# Designing a minibinder for a bacterial regulator of ribonuclease activity homolog

The binder covered a surface made largely of loops, edged by short stretches of helix and strand, where hydrophobic side chains lay among charged groups and exposed backbone. This surface belonged to a bacterial regulator of ribonuclease activity homolog. All structures and binding effects here were predicted by computation, and none was measured.

Target: MENKEISVVEMSERFSKIATATVFDTMEHVGISNTVLDLNIRPIRDDMQIAGAAFTIKGERDCRTGAEAHSKAMEGRDLWGEVYPGCIIIVDPGMAREGGFGFFGEMTSWNFKQRGARGIVIDGGIRDRAGLLKIPDWHVFVRYTTPIESHPRWRINEIQCPVVLTGQLIKQVRINPGDFVVGDADAVMVVPKEASYEILIKAEEMWEREEGSRNGFLSGMSFEEVYKKWGRA

Starting binder, 77 residues: SDDDLDERLRSLLARYRAASSKGSRSMRYFLKQYIKAAREGASKSEGYYDLSLFLYYADKAGLDVDAVAADARALSR

Computed backbone of the complex, before any changes:
Amino acid sequence: MENKEISVVEMSERFSKIATATVFDTMEHVGISNTVLDLNIRPIRDDMQIAGAAFTIKGERDCRTGAEAHSKAMEGRDLWGEVYPGCIIIVDPGMAREGGFGFFGEMTSWNFKQRGARGIVIDGGIRDRAGLLKIPDWHVFVRYTTPIESHPRWRINEIQCPVVLTGQLIKQVRINPGDFVVGDADAVMVVPKEASYEILIKAEEMWEREEGSRNGFLSGMSFEEVYKKWGRA
Amino acid sequence: SDDDLDERLRSLLARYRAASSKGSRSMRYFLKQYIKAAREGASKSEGYYDLSLFLYYADKAGLDVDAVAADARALSR
């Protein structure tokens, strides 16, 4: 196998050009099919497309545990300092998925973006939809938007840990720090880290043929002509 | 051997922990993932992914990125 030293940022940029349906087909070919997140996790604008390595955040509903409980879990951690270029912020809100409040908003999104995050996926809500849409190259996938603030109702309890978000084909999708996440108008899905390079290469090959077919149809080619040129089995 | 690799990993982590007051759990996590992948025979591209994240955090901790990269790659063999 050729030695391929590819950075997270390069992986993110290359995956971002490929539709989730193409990535899904590629993954099914190698026996991985259970990683599509709940289809109710939607982009806040239909043309949003995201790819990046998971930077995971786990929190829980705050049941009067106070600052001391929160500080113990986050002691010695610097959330903002740990964000890295090419990541996607992945939020597991625990038991607060349907809580009706937003876990982050416009100001925190600016901070994540400035530190190199490409966007955010929340199995729950976010604040400031209008403001979020003004942030260039910032992609947001959530269950709902809301004016309701998470503080003091919810707290971040751990970062860069394994998390579990709601899945479509299986109820629970585990996401480890550094797993790859791709998303567009169809869905958000996870590409396991150990398979991510193989999937990228295969998905790019399939995508190139699909682009050829698309351009063929746009130029007036028949289905038979397009299939003969690009659609080999 | 696995015992030799584990000893070298412990020594590397101890050296860099002592050299940096900003050592991060994420930095150590991705280094361990890189070494684990090498011991399990994972592809080098998969391992390089973990290495690049380790080096990002090492740089933020003020470590000499070229030196730690050489050390980490030596541990993967």
């Amino acid at each position: 196998m050729e030695n391929k030293e590819i950075s997270v940022v390069e992986m993110s940029e290359r995956f971002s050009k490929i539709a989730t349906a193409t990535v899904f087909d590629t993954m099914e070919h190698v026996g991985i099919s259970n990683t599509v997140l709940d289809l109710n996790i939607r982009p806040i604008r239909d043309d949003m497309q995201i790819a990046g390595a998971a930077f995971t955040i786990k929190g829980e509903r705050d049941c009067r545990t106070g600052a001391e409980a929160h500080s113990k879990a986050m002691e010695g951690r610097d959330l903002w300092g740990e964000v890295y270029p090419g990541c996607i912020i992945i939020v597991d809100p625990g038991m607060a998925r349907e809580g009706g409040f937003g876990f982050f908003g416009e100001m925190t999104s600016w901070n994540f973006k400035q530190r190199g995050a490409r966007g955010i996926v929340i199995d729950g809500g976010i604040r400031d939809r209008a403001g979020l849409l003004k942030i260039p190259d910032w992609h947001v996938f959530v269950r709902y938007t809301t004016p309701i603030e998470s503080h003091p109702r919810w707290r971040i309890n751990e970062i860069q840990c394994p998390v579990v978000l709601t899945g479509q084909l299986i109820k629970q999708v585990r996401i480890n720090p550094g797993d790859f996440v791709v998303g567009d108008a169809d869905a958000v899905m996870v590409v396991p880290k150990e398979a991510s390079y193989e999937i990228l290469i295969k998905a790019e090959e399939m995508w190139e043929r699909e682009e050829g077919s698309r351009n063929g149809f746009l130029s007036g080619m028949s289905f038979e002509e397009v299939y003969k040129k690009w659609g080999r089995a | 051997s696995d015992d030799d690799l584990d000893e070298r990993l412990r020594s590397l982590l101890a050296r860099y922990r002592a050299a940096s007051s900003k050592g991060s759990r994420s930095m150590r996590y991705f280094l361990k993932q890189y070494i684990k992948a090498a011991r399990e025979g994972a592809s080098k591209s998969e391992g390089y992914y973990d290495l690049s994240l380790f080096l990002y955090y090492a740089d933020k901790a003020g470590l000499d990125v070229d030196a730690v990269a050489a050390d980490a790659r030596a541990l993967s063999r």

Each candidate was built on the baseline, the best design up to that point, and compared with it. Swaps were always in the binder.

## S26K/K60Y

Binder S26, in helix 2, hydrogen-bonded to target E82. K60, in helix 3, hydrogen-bonded to the backbone of target G81, near the like charge of target R115. When S26K/K60Y was introduced, predicted binding was weakened, and the baseline stayed.

No reliable pose emerged. Two polar contacts had been put at risk together, so neither swap could be blamed alone.

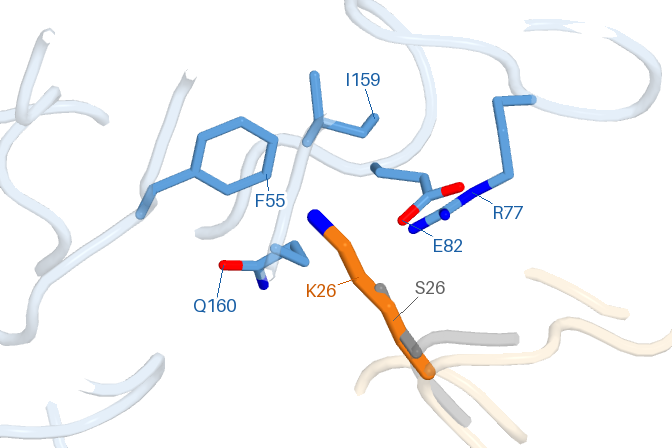
S26K overlaid near target R77, E82 and Q160, with the old side chain gray, the new one orange and the target's residues blue. These views use one predicted model apiece and draw its polar contacts as dashes; a bond that most other predictions lack is treated as absent in the text.

## Y29W/Y49D

Binder Y29, in helix 2, rested on target P177. Y49, in helix 3, lay against target V8, F180 and K193 and hydrogen-bonded to the G178 backbone. With Y29W/Y49D, the modelled complex was weaker, and the pair was dropped.

The binder's placement became uncertain. A short, charged aspartate probably suited that hydrophobic patch poorly, though the bulkier tryptophan may also have contributed.

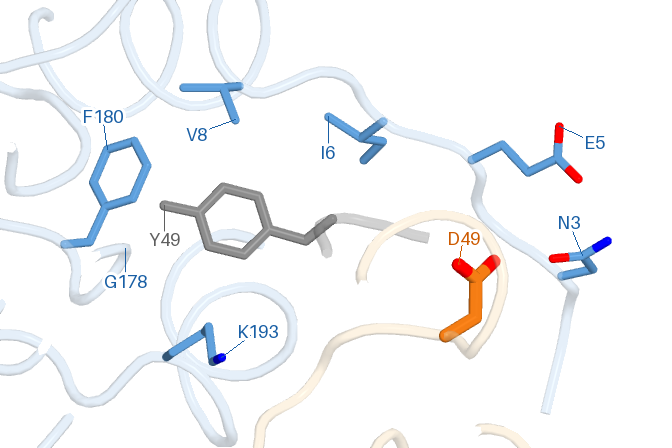
Y49D overlaid near target V8, G178, F180 and K193.

## S45Q/E46M

Both positions lay in the binder's loop before helix 3. S45 had no steady contact, while E46 leaned on target E194. S45Q/E46M was predicted to be on par with the baseline and was not kept.

Q45 found no lasting partner, and M46 settled against target Y197. Elsewhere, binder R25 gained a hydrogen bond to the backbone of target A73, while binder Y48 left target I6. These changes may have cancelled out.

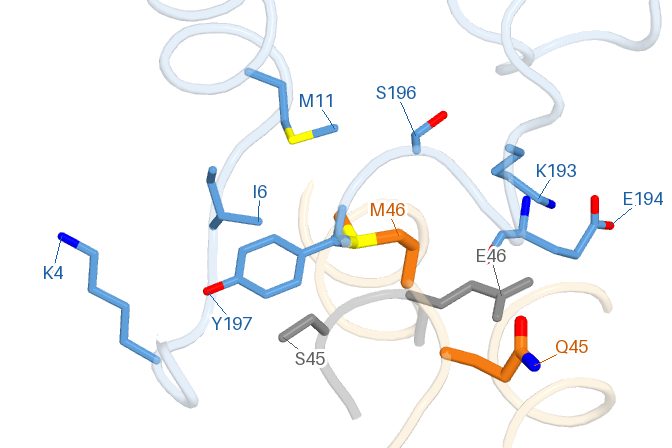
S45Q/E46M near target E194 and Y197.

## S45G

This swap removed the side chain of binder S45, which lacked a steady partner. The computed effect of S45G on binding was an improvement, making this the new baseline.

G45 only grazed target N3 and K4, too little to explain the gain. Glycine permits backbone angles that serine and glutamine disfavor, so it may have let the loop fit better.

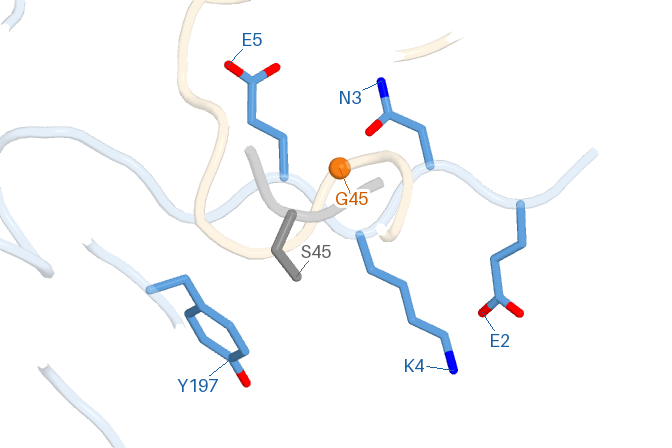
S45G near target N3, K4 and Y197.

## D50N/R73L

Binder D50, in helix 3, formed a salt bridge with target K193. R73, in helix 4, had no steady contact in this baseline. Introducing D50N/R73L weakened predicted binding, and both swaps were discarded.

The complex could not be modelled with confidence. Neutral asparagine could not keep the salt bridge, a plausible cause, although R73L was not tested separately.

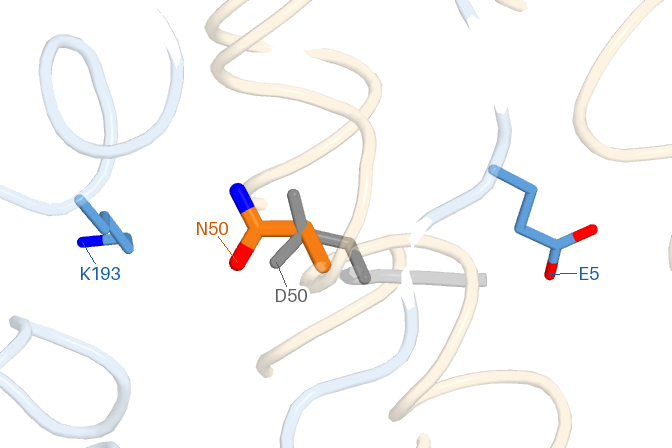
D50N near target E5 and K193.

## L53I/Y56F

In helix 3, binder L53 sat against target V8 and Y84. Y56 lay on target Y84 and P85 and hydrogen-bonded to the V83 backbone. With L53I/Y56F, the predicted complex was much tighter, and it became the baseline.

I53 kept the same partners, while F56 traded its hydrogen bond for packing against V83. Binder S52 gained a hydrogen bond to the target's V8 backbone, and binder K60 lost its bond to G81. The two nonpolar side chains probably fitted this hydrophobic patch more closely, but their shares of the gain were unknown.

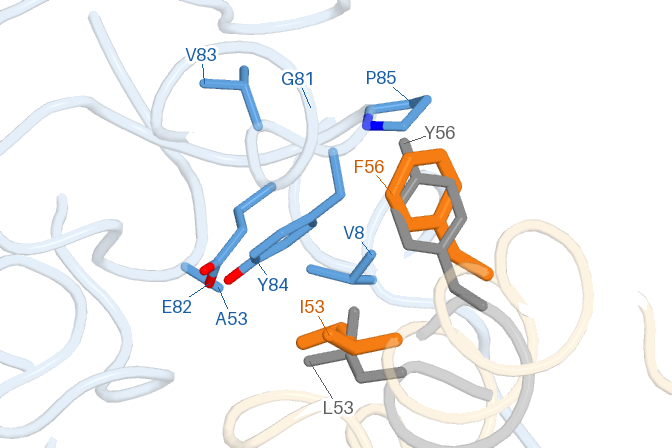
L53I/Y56F near target V8, V83, Y84 and P85.

## R25K/E46T

Binder R25, in helix 2, lay against target R77 despite their shared charge. Loop residue E46 touched target E194, near the similarly acidic E198. R25K/E46T was predicted to be a far poorer binder and was set aside.

No dependable pose was found. Arginines can stack their flat ends in a way lysine cannot, and branched threonine may have strained a loop that had tolerated methionine. Either could have mattered.

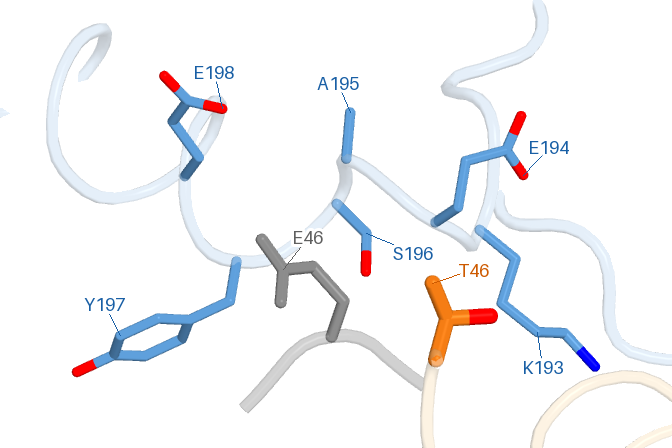
E46T overlaid near target K193, E194 and E198.

## Y29G/G41Q

Binder Y29 now both rested on target P177 and hydrogen-bonded to its backbone. Loop residue G41 just brushed target N3. The effect of Y29G/G41Q on predicted binding was a large reduction, so the baseline held.

The candidate had no trustworthy placement. Glycine removed both ring and hydroxyl and may have loosened helix 2, while glutamine could have restricted the loop.

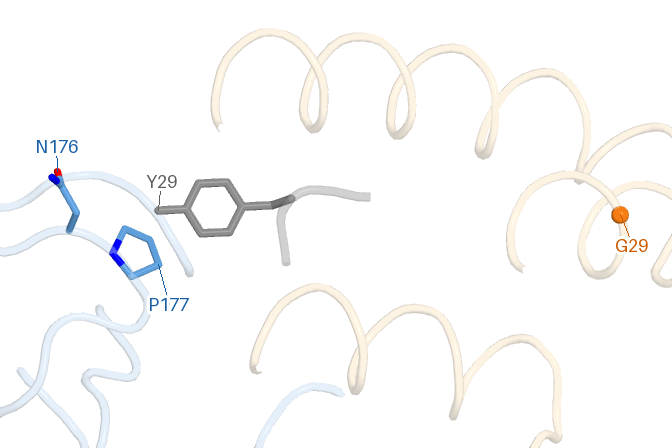
Y29G overlaid near target N176 and P177.

## K22S/S26N

Binder K22, in the loop before helix 2, had no steady partner, and S26 hydrogen-bonded to target E82. When K22S/S26N was introduced, predicted binding was essentially unchanged, and the pair was not adopted.

S22 touched target E82, and N26 preserved the hydrogen bond. Either small, neutral donor apparently suited that carboxylate.

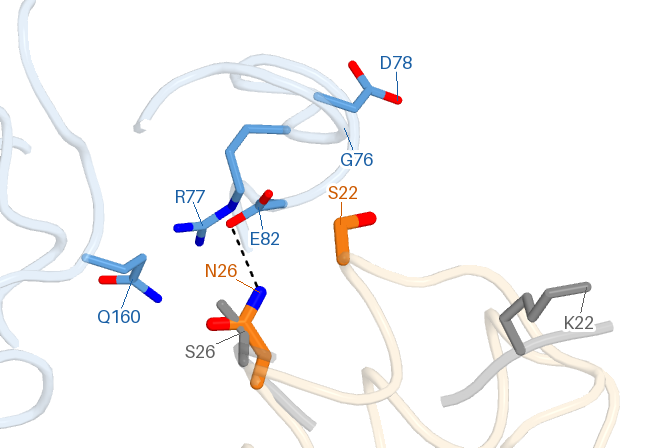
K22S/S26N near target D78, E82 and Q160.

## Y29F

This swap deleted only the hydroxyl of binder Y29, which bonded to the backbone of target P177 while the ring lay against that proline. With Y29F, the modelled complex was far weaker, and tyrosine stayed.

The pose was no longer reliable. Since the ring remained, the missing hydrogen bond was the likely cause. Tryptophan and glycine had also lacked this hydroxyl.

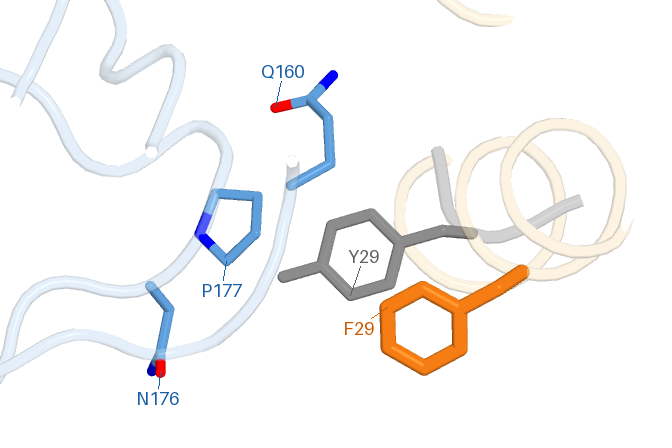
Y29F overlaid near target Q160, N176 and P177.

## G23Y/S26N

Binder G23, early in helix 2, made no steady contact, while S26 bonded to target E82. G23Y/S26N was predicted to be a better binder and became the baseline.

Y23 lightly touched target D78, G81 and E82, and N26 kept the hydrogen bond. Binder K22 gained a salt bridge to target D78, and the backbone of binder G47 bonded to target S196. Binder Y49 exchanged packing on target K193 for a hydrogen bond. Replacing glycine may have steadied the helix, but neither swap was tested alone on the preceding baseline.

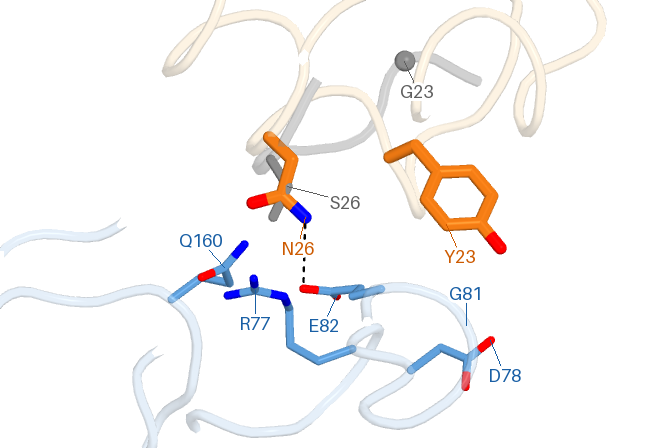
G23Y/S26N near target D78, G81 and E82.

## K44E

Binder K44, in the loop before helix 3, had no lasting target contact. The computed effect of K44E on binding was neutral, and lysine was retained.

E44 formed a salt bridge with target K4. However, binder G45 lost backbone hydrogen bonds to target Y197 and E198, and binder E46 left target K193, perhaps offsetting the new charge pair.

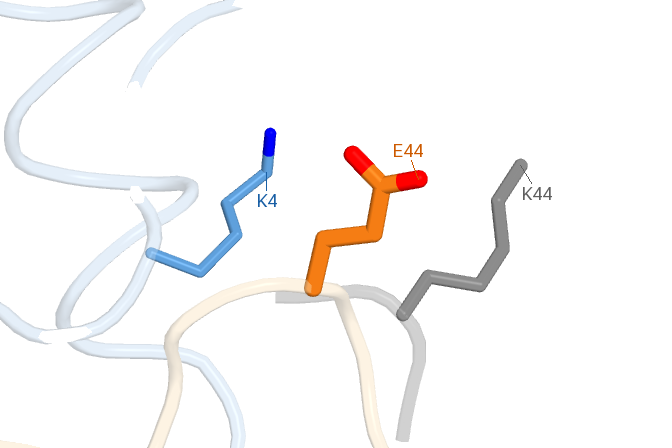
K44E beside target K4.

## Y23A

Binder Y23 made only glancing contact with target D78, G81 and E82. Introducing Y23A left predicted binding about the same, so the baseline stood.

A23 had no steady contact. The salt bridge from binder K22 disappeared, as did the bonds from binder G45 to target Y197 and E198. Those contacts and the ring thus seemed dispensable, consistent with alanine also supporting the helix.

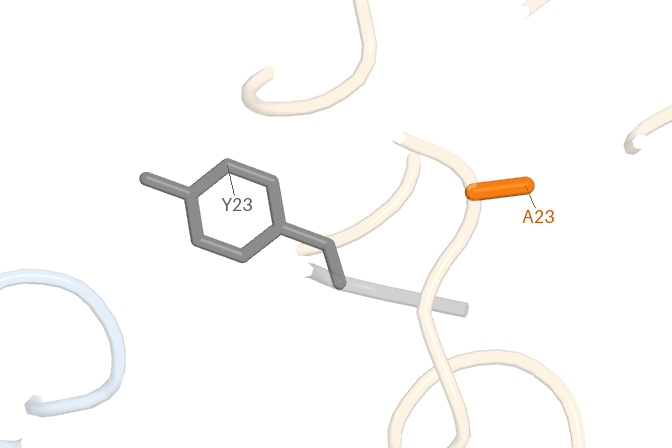
Y23A, with no target residue close enough to be drawn.

## L51T/K60M

In helix 3, binder L51 lay against target E5, and K60 was again hydrogen-bonded to the backbone of target G81. With L51T/K60M, the predicted complex was much weaker, and the pair was rejected.

The binder could not be placed confidently. Methionine could not donate lysine's hydrogen bond, but that bond had lapsed earlier during a large predicted gain. Threonine, smaller and less helix-friendly than leucine, was also a suspect.

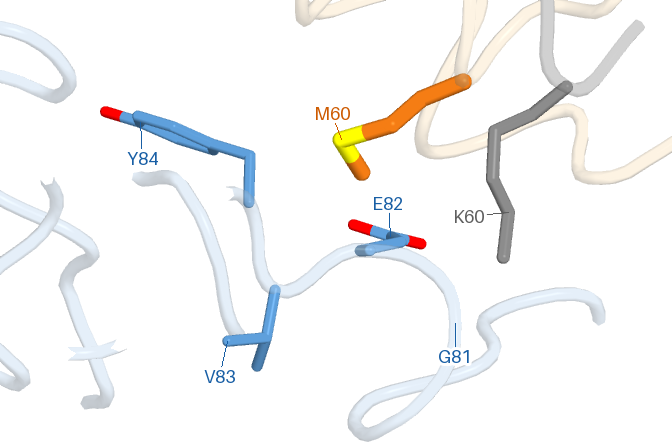
K60M overlaid near target G81, E82 and V83.

## F30A/D50E

Binder F30, in helix 2, covered target P177 and G178, while D50 paired with target K193. F30A/D50E was predicted to be a much poorer binder and was not carried forward.

No convincing pose resulted. Alanine probably left a gap, and the longer glutamate may have misaligned the salt bridge. Their effects could not be separated.

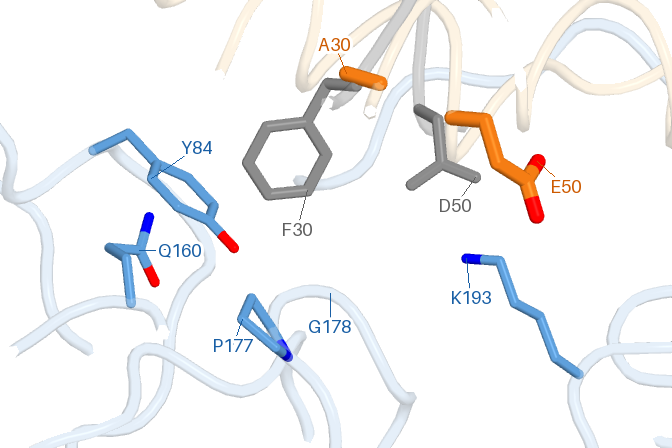
F30A/D50E overlaid near target P177, G178 and K193.

## Y48E

Binder loop residue Y48 lay on target K4 and E5 and shared a backbone hydrogen bond with K4. The effect of Y48E on predicted binding was neutral, and the baseline remained.

E48 only skimmed target K4, E5 and I6. Binder N26 and A42 gained hydrogen bonds to target Q160 and N3, respectively, while binder G45 and E46 lost backbone bonds. The loop seemed able to trade one set of contacts for another.

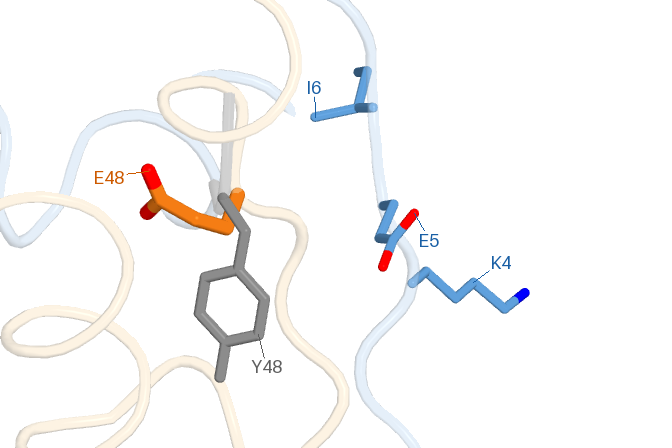
Y48E near target K4, E5 and I6.

## What the predictions favor

The best design carried G23Y/S26N/S45G/L53I/Y56F. It was predicted to bind far better than the start, with a confidently modelled interface.

Final binder: SDDDLDERLRSLLARYRAASSKYSRNMRYFLKQYIKAAREGASKGEGYYDLSIFLFYADKAGLDVDAVAADARALSR

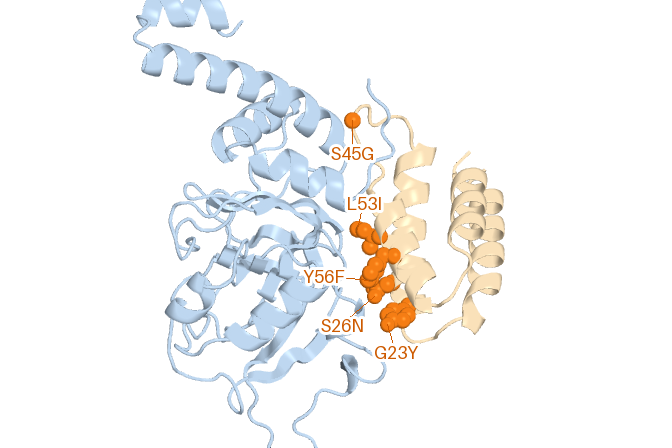
The final complex, with the target pale blue, the binder pale orange and the side chains that differ from the start as orange spheres.

The predictions favored nonpolar side chains, binder I53 and F56 together, over target V8, V83, Y84 and P85. They also favored a tyrosine at binder position 29, whose hydroxyl could reach the backbone of target P177. Flexible glycine was preferred at binder position 45, and serine or asparagine at 26 suited target E82.

Evidence from paired swaps, which was less direct, supported keeping the aromatic binder residues F30 and Y49 around target G178, and D50 opposite target K193. The same held for binder R25, L51 and K60. Binder Y57 bonded to target E82 and Q160 but was never varied.

Binder positions 23, 44 and 48 tolerated very different side chains. The predictions argued against removing the Y29 hydroxyl, shrinking the central aromatics or assuming that an extra salt bridge at the edge would help.